The starting design is a 70-residue minibinder that lays two helices against peptidyl-tRNA hydrolase from Diptera.

Target sequence: MPTSSSILQKFLSNGLAFGKSTKLALVVRTDLKMSKGKTAAQCAHAAVMCYQSSVQGTKLQNAILQRWCRLGQPKIVLRVDNFEQLNSLERQAQESNVVAALVRDAGRTQLESGTATVLGLGPAPAEDLDKLVAHLKLL

Starting binder: SREEDRRIDAALRRRYAAKLRRIQSLARQILASRGVDPARTRRLRRQFDRVLDQYIAIDNELVDRKVARQ

Modelled complex:
């Protein structure tokens, strides 16, 4: 499929294809009280999932990924209070055609199997991410 | 020269903006034609794909030039 409906909608909403910069947002749920090491590992999982989704995605998502990689893979790590806030962000990202990857813990450490821990968003134009996460605090 | 580099970058940025405007125009035409004129829709989608490739290529060139100056 050379052209998808999501690509058309991106350009019809006057969304910037690349923006001024691209970045990856990693949104951590703080109510789980994860250790520093667990949090780092879950963020890494989210980043890998976002990468894989972008590789498997549209031509534009692939191009954004390649740009992000060439310019140093900038990342920001943010926090929310609970699952409901993560879930709401995931839905908003999907509606905005931003890659979203929700990490669910495998149950090997600290948490029950299937617990949502980190939401990865992007890589995407900073302008698109800011609409979703500019109000969130850094972890 | 720095002046020549600025002129090349400016020309690239003008082409970049023009391709974006063309992509947006084609997107509007595709949605207007979809479900109405299948042959026209197919032609428009091919044009869209070509212009998107050109747009991405210009972005890559702008990034290449930015990286080369670091």
């Amino acid at each position: 499929m050379p052209t998808s409906s999501s690509i058309l909608q991106k350009f019809l909403s006057n969304g910037l294809a690349f923006g001024k910069s691209t970045k990856l947002a990693l949104v951590v749920r703080t109510d789980l009280k994860m250790s520093k090491g667990k949090t780092a590992a879950q963020c890494a999982h989210a980043a890998v999932m976002c990468y894989q989704s972008s590789v498997q995605g549209t031509k534009l998502q692939n191009a954004i990924l390649q740009r992000w990689c060439r310019l140093g893979q900038p990342k920001i790590v943010l926090r929310v209070d609970n699952f409901e806030q993560l879930n709401s962000l995931e839905r908003q990202a999907q509606e905005s055609n931003v890659v979203a990857a929700l990490v669910r813990d495998a149950g090997r450490t600290q948490l029950e199997s299937g617990t949502a821990t980190v939401l990865g968003l992007g890589p995407a134009p900073a302008e698109d991410l800011d609409k979703l996460v500019a109000h969130l605090k850094l972890l | 020269s720095r002046e020549e580099d600025r002129r090349i970058d400016a020309a690239l940025r003008r082409r970049y903006a023009a391709k974006l405007r063309r992509i947006q125009s084609l997107a509007r035409q595709i949605l207007a034609s979809r479900g109405v004129d299948p042959a026209r829709t197919r032609r428009l989608r091919r044009q869209f794909d070509r212009v998107l490739d050109q747009y991405i290529a210009i972005d890559n060139e702008l990034v290449d030039r930015k990286v080369a100056r670091q």

The binder's first helix covers a greasy patch formed by target Leu8, Phe11 and Leu12. Its second helix shares that patch, then reaches target Phe18 and Ala63 while pairing acidic side chains with target Lys59, Arg67 and Arg70. All structures and effects here come from comparing computed models, not from measurements. Each candidate mutates the best binder so far, called the reference.

The first candidate is A27R/D53E/Y55W/D64G. Binder Ala27 rests against target Leu8 and Leu12, Tyr55 against target Ala17 and Phe18, and the aspartates pair with target Lys59 and Arg70. Applied to this binder, the set is predicted to be highly detrimental to binding. No reliable pose emerges, though crowding at position 27 and removing an acid are plausible causes.

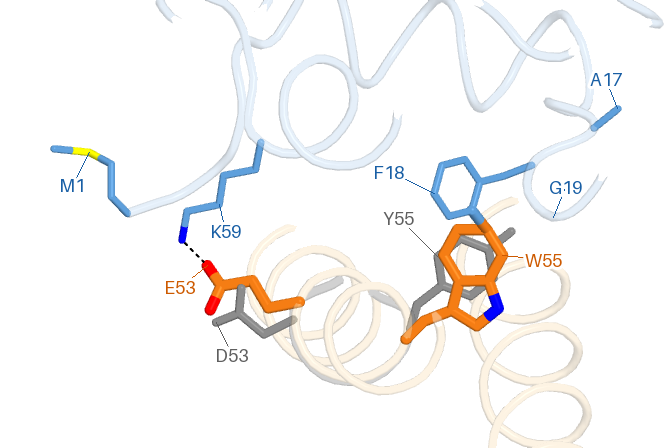
Y55W and D53E, with old side chains gray and new ones orange, beside target Ala17, Phe18 and Lys59 in blue. Each close-up shows one of several predicted models, with close polar atoms joined by dashes; only those that persist from model to model count as bonds in the text.

In L20F/R34T/V63A/D64L, the original residues meet target Phe11, Ser5 (faintly), the Arg67–Leu71 stretch and Arg70, respectively. The variant shows reduced predicted binding. Binder Phe20 adds target Asn14, but Ala63 hardly reaches its neighbors and Leu64 cannot form a salt bridge, losses that may outweigh the addition.

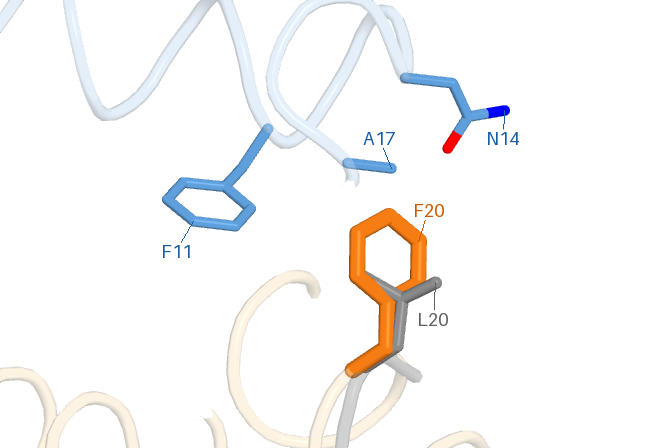
L20F beside target Phe11, Asn14 and Ala17.

Y16L/R46K changes a tyrosine that grazes target Phe18 and an arginine with no lasting target contact. The pair improves predicted affinity and becomes the reference. Neither new residue holds on to the target, so the contacts do not explain the gain.

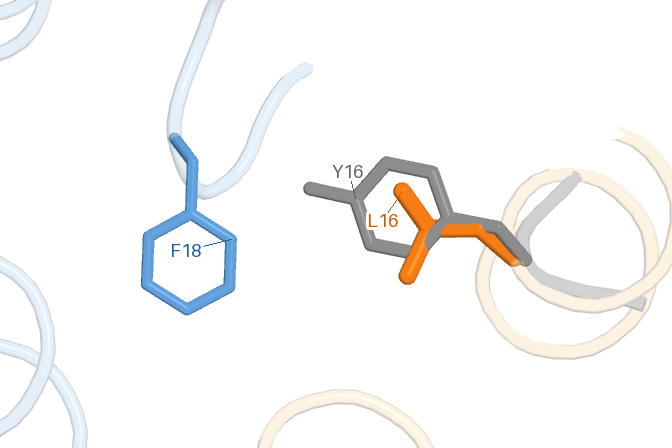
Y16L near target Phe18.

R34H/Y55W replaces a loop arginine, now hydrogen-bonded to target Ser5, and the tyrosine lying on target Ala17 and Phe18. I read the prediction as a large loss for binding. Binder His34 lets go, and Trp55 keeps only target Phe18. Histidine may lack the reach, and the broader indole may fit poorly.

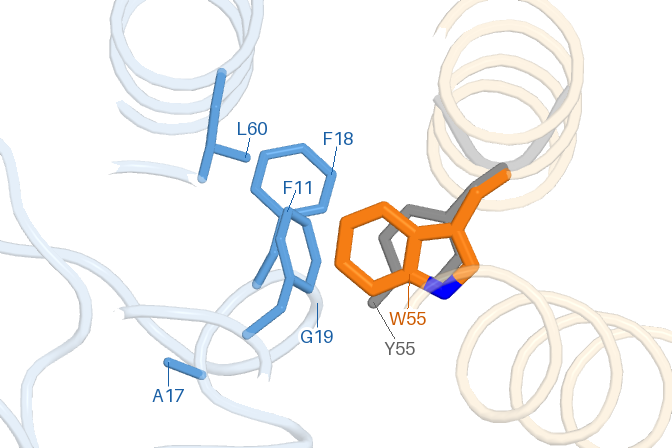
Y55W among target Phe11, Ala17 and Phe18.

I23Y/Q24W/A27E/F48Y alters four residues that together cover target Ile7, Leu8, Phe11 and Leu12, the glutamine only lightly. These mutations are predicted to be severely detrimental to binding. The binder has no dependable placement, perhaps because so much added bulk and polarity cannot fit against a hydrophobic surface.

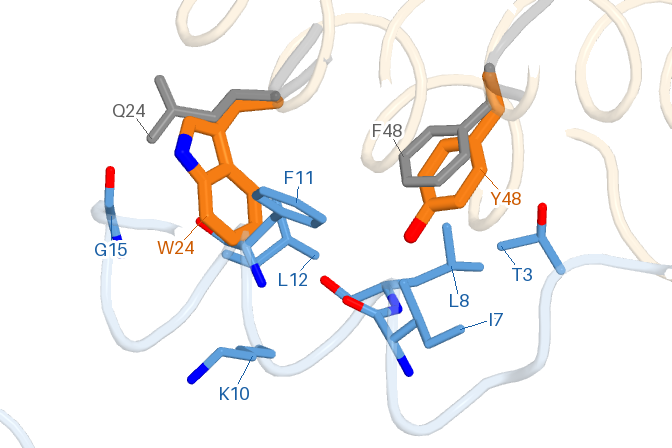
Q24W and F48Y, overlaid on the reference pose, near target Leu8, Phe11 and Leu12.

F48R/D49Y swaps out the ring covering target Ile7, Leu8 and Phe11, along with an acid paired with target Lys59. This variant shows sharply reduced binding in the model. Its pose is uncertain, but putting charge on a greasy patch while removing a salt bridge is probably costly.

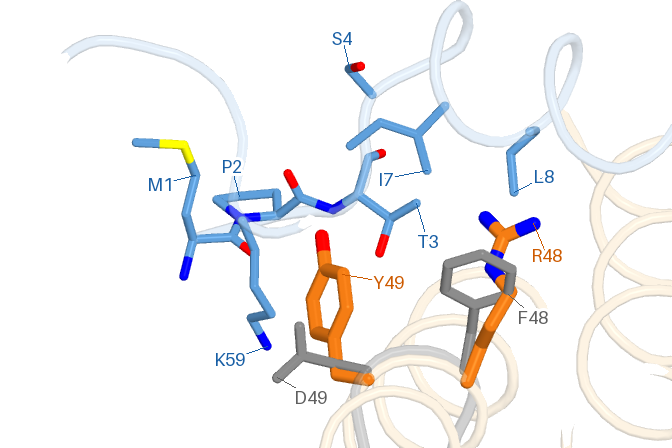
F48R and D49Y, overlaid on the reference pose, near target Ile7, Leu8 and Lys59.

In R28S/I56L, the arginine starts against target Leu12 and the isoleucine against target Phe18, Lys59 and Ala63. The pair greatly weakens predicted affinity. Binder Ser28 only skims its partner, and although Leu56 keeps the same neighbors, Tyr55 loses target Ala17. Either the shorter reach or the altered branching could be responsible.

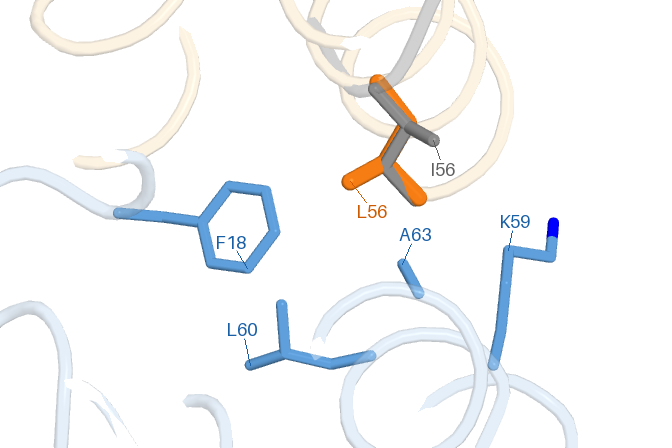
I56L among target Phe18, Lys59 and Ala63.

A27Y/F48M enlarges the alanine facing target Leu8 and Leu12 and replaces the ring on target Ile7, Leu8 and Phe11. As I see it, this is a predicted loss for binding. Binder Tyr27 gains a hydrogen bond to target Gln9, but the pose shifts and Met48 disengages. The tyrosine may be wedging the helices apart.

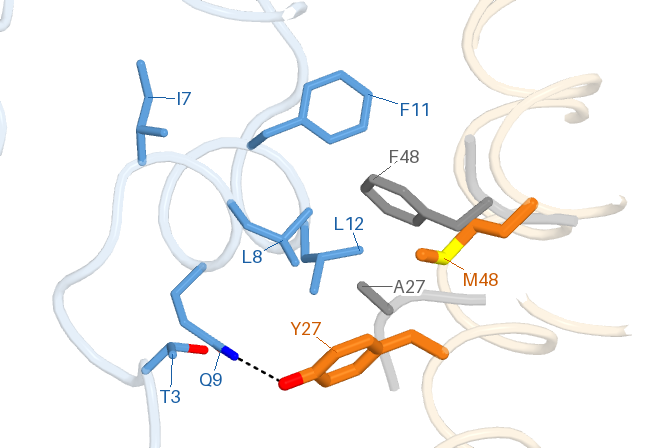
A27Y and F48M beside target Leu8, Gln9, Phe11 and Leu12.

Next is L20W/L52Y/D53E/V67E. Both leucines touch target Phe11, the aspartate pairs with target Lys59, and the valine brushes target Arg70 and Leu71. The combination is predicted to be strongly detrimental to binding. Without a trustworthy pose, crowding by the two new rings is only a guess.

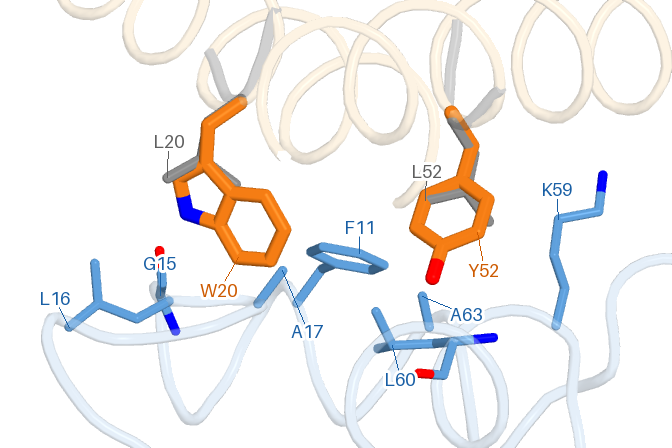
L52Y and L20W, overlaid on the reference pose, near target Phe11, Leu16 and Lys59.

R45F/F48M changes an arginine that skims target Thr3, Ser4 and Leu8, plus the ring on the hydrophobic patch. The variant shows essentially unchanged predicted binding, so the reference stays. Binder Phe45 grazes target Leu8, while Met48 covers target Leu8 and Phe11, suggesting that position 48 need not be aromatic.

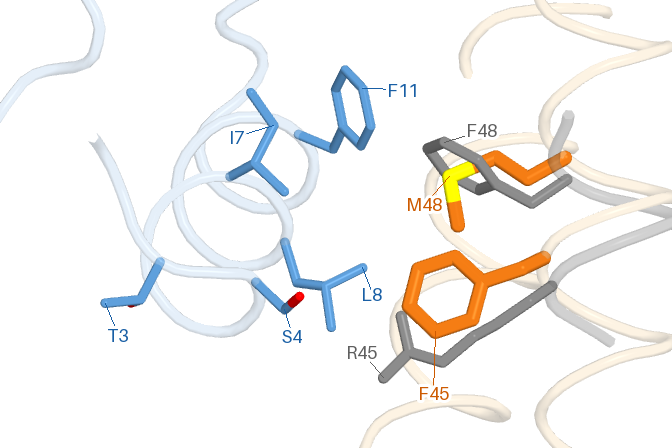
F48M and R45F near target Ile7, Leu8 and Phe11.

R45K/Q47R/F48L/N60F revisits those two positions, adding a glutamine with no stable target contact and an asparagine just within reach of target Arg70. The set improves predicted affinity, and all four mutations carry forward. Binder Phe60 spreads across target Ala63, Gln66, Arg67 and Arg70, while the other three touch little or nothing. A ring lying on the hydrocarbon stems of polar side chains could explain the gain, though it is not tested alone.

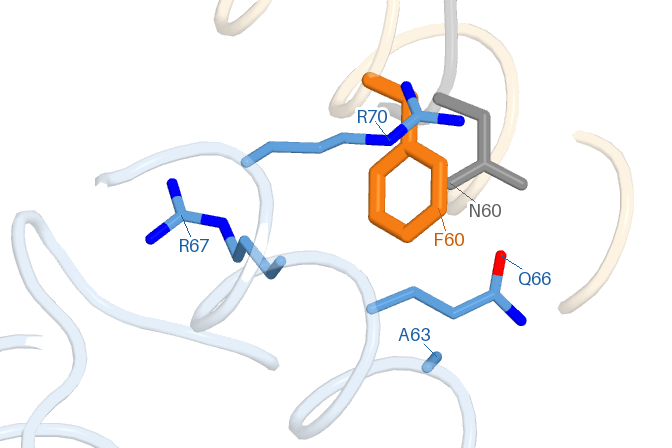
N60F beside target Ala63, Gln66, Arg67 and Arg70.

D49P/V63A replaces an acid paired with target Lys59 and a valine resting on target Arg67 and Leu71. To my eye, the prediction is a large loss for binding. The salt bridge disappears, and binder Ala63 retains only target Leu71. Proline may also distort the second helix.

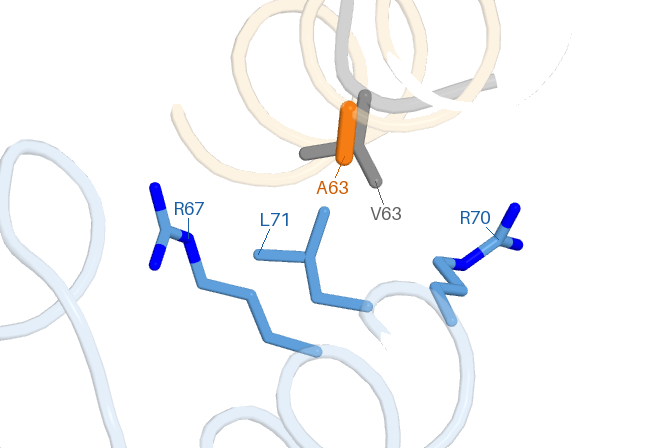
V63A near target Arg67, Arg70 and Leu71.

L31I/I56E changes the leucine on target Leu8 and the isoleucine on target Phe18, Lys59 and Ala63. Applied to the reference, it is predicted to be very detrimental to binding. Binder Ile31 keeps its partner, but Glu56 holds only target Ala63, and binder Asp49 loses its salt bridge. A charge probably suits this partly greasy site poorly.

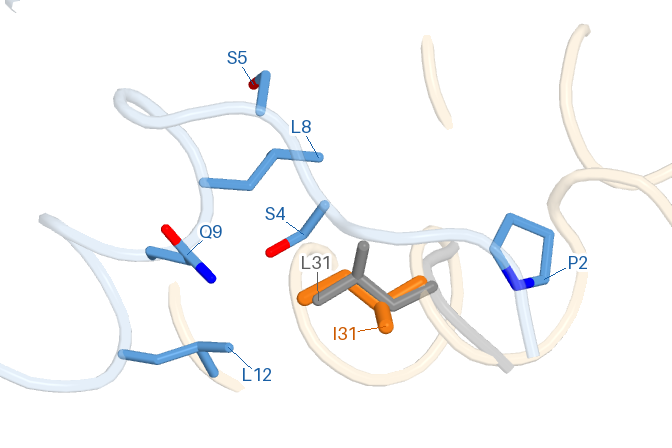
L31I near target Ser5, Leu8 and Leu12.

I30F/L31E alters two neighbors of target Leu8, the isoleucine touching lightly and the leucine more firmly. The variant shows reduced computed binding. Neither replacement stays in contact, and the pose shifts, breaking binder Arg34's hydrogen bond to target Ser5. This end of the helix seems to need close hydrophobic packing.

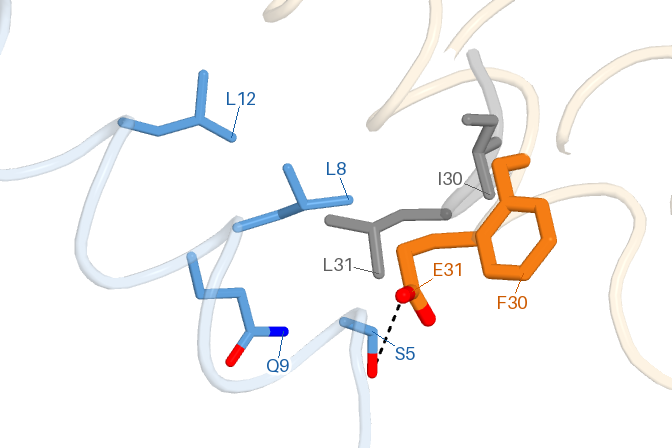
L31E and I30F near target Ser5, Leu8 and Leu12.

L20Q/L52M replaces one leucine now lying on target Gly15 and Leu16, and another on target Lys59. I read this as a predicted gain for binding, and it becomes the reference. Binder Gln20 only brushes the target loop, while Met52 reaches target Phe11. Binder Ile23 also picks up target Gly15 and Leu16, so the benefit may come from repacking nearby.

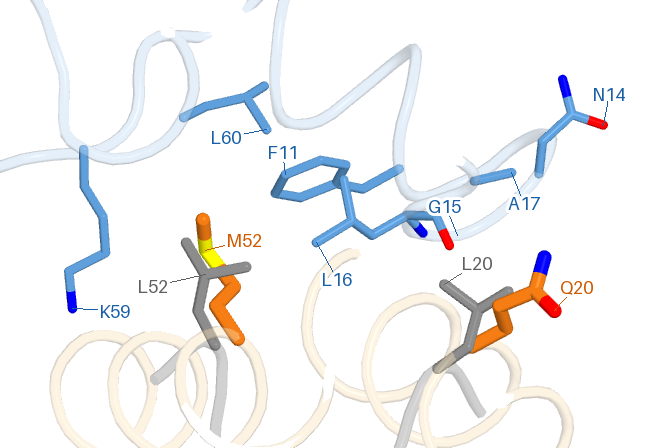
L20Q and L52M near target Phe11, Gly15, Leu16 and Lys59.

Q20L/L48F/M52L/F60Q restores three starting residues, at positions by the target loop and target Phe11, and replaces the ring lying between target Ala63 and Arg70. The set is predicted to be detrimental to binding. All three restored residues meet target Phe11, but binder Gln60 finds no steady partner and Ile23 leaves the loop. Either loss could matter.

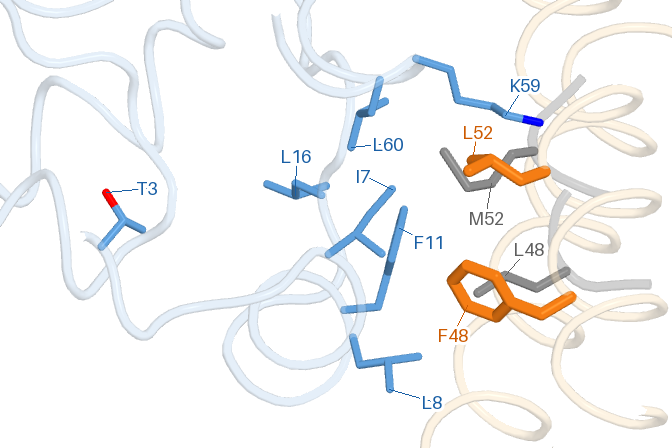
M52L and L48F near target Ile7, Leu8, Phe11 and Lys59.

Q20V/F60L changes the glutamine skimming the target loop and that same broadly packed ring. The pair greatly weakens predicted affinity. Binder Val20 grazes target Leu16, Leu60 misses target Ala63 and Arg67, and binder Gln24 loses its hydrogen bonds to the target backbone. Leucine may cover too little surface, though the two effects cannot be separated.

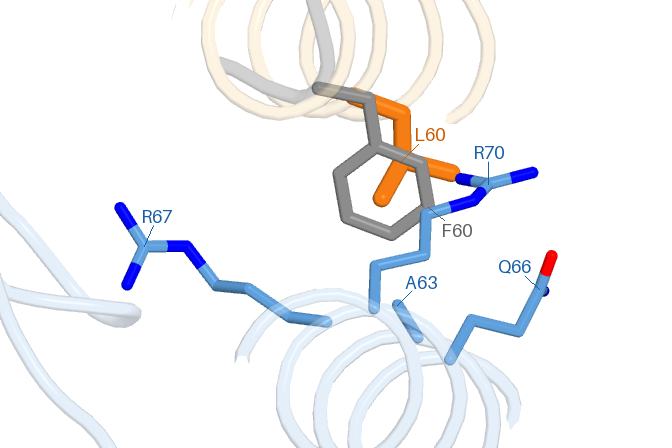
F60L beside target Ala63, Gln66, Arg67 and Arg70.

The best design overall carries Y16L/L20Q/R45K/R46K/Q47R/F48L/L52M/N60F. It is predicted to bind far better than the start, with a confidently modelled interface.

Final binder: SREEDRRIDAALRRRLAAKQRRIQSLARQILASRGVDPARTRRLKKRLDRVMDQYIAIDFELVDRKVARQ

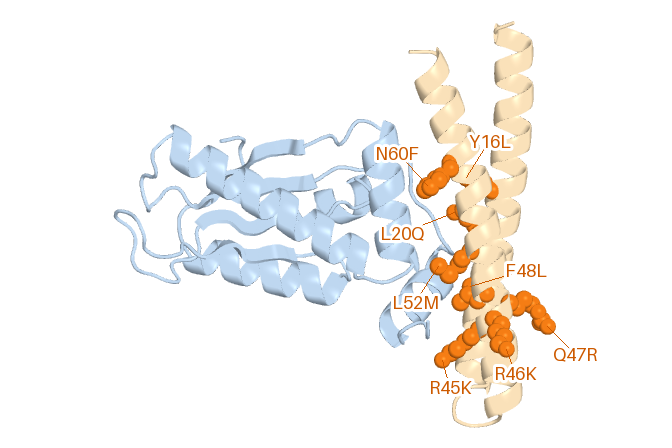
The final complex, with the target pale blue, the binder pale orange and the mutated side chains as orange spheres.

The predictions favor a snug hydrophobic cover over target Leu8, Phe11 and Leu12, supplied by binder Ile23, Ala27, Ile30, Leu31, Leu48 and Met52. Position 27 seems best kept small, while 48 can take several nonpolar shapes. Around target Phe18 they favor binder Tyr55, which also hydrogen-bonds to the loop backbone, and Ile56. Farther along, binder Phe60 and Val63 cover the target helix from Ala63 to Leu71.

Polar contacts complete the favored design: binder Asp49 and Asp53 pair with target Lys59, binder Asp59 with target Arg67, and binder Asp64 with target Arg70, while binder Gln24 and Arg34 supply hydrogen bonds. Because the mutations come in groups, individual preferences remain inferences. Still, the predictions argue against charges on the hydrophobic patches, larger rings at binder positions 20, 27, 52 and 55, trimming Val63, and giving up the interface acids.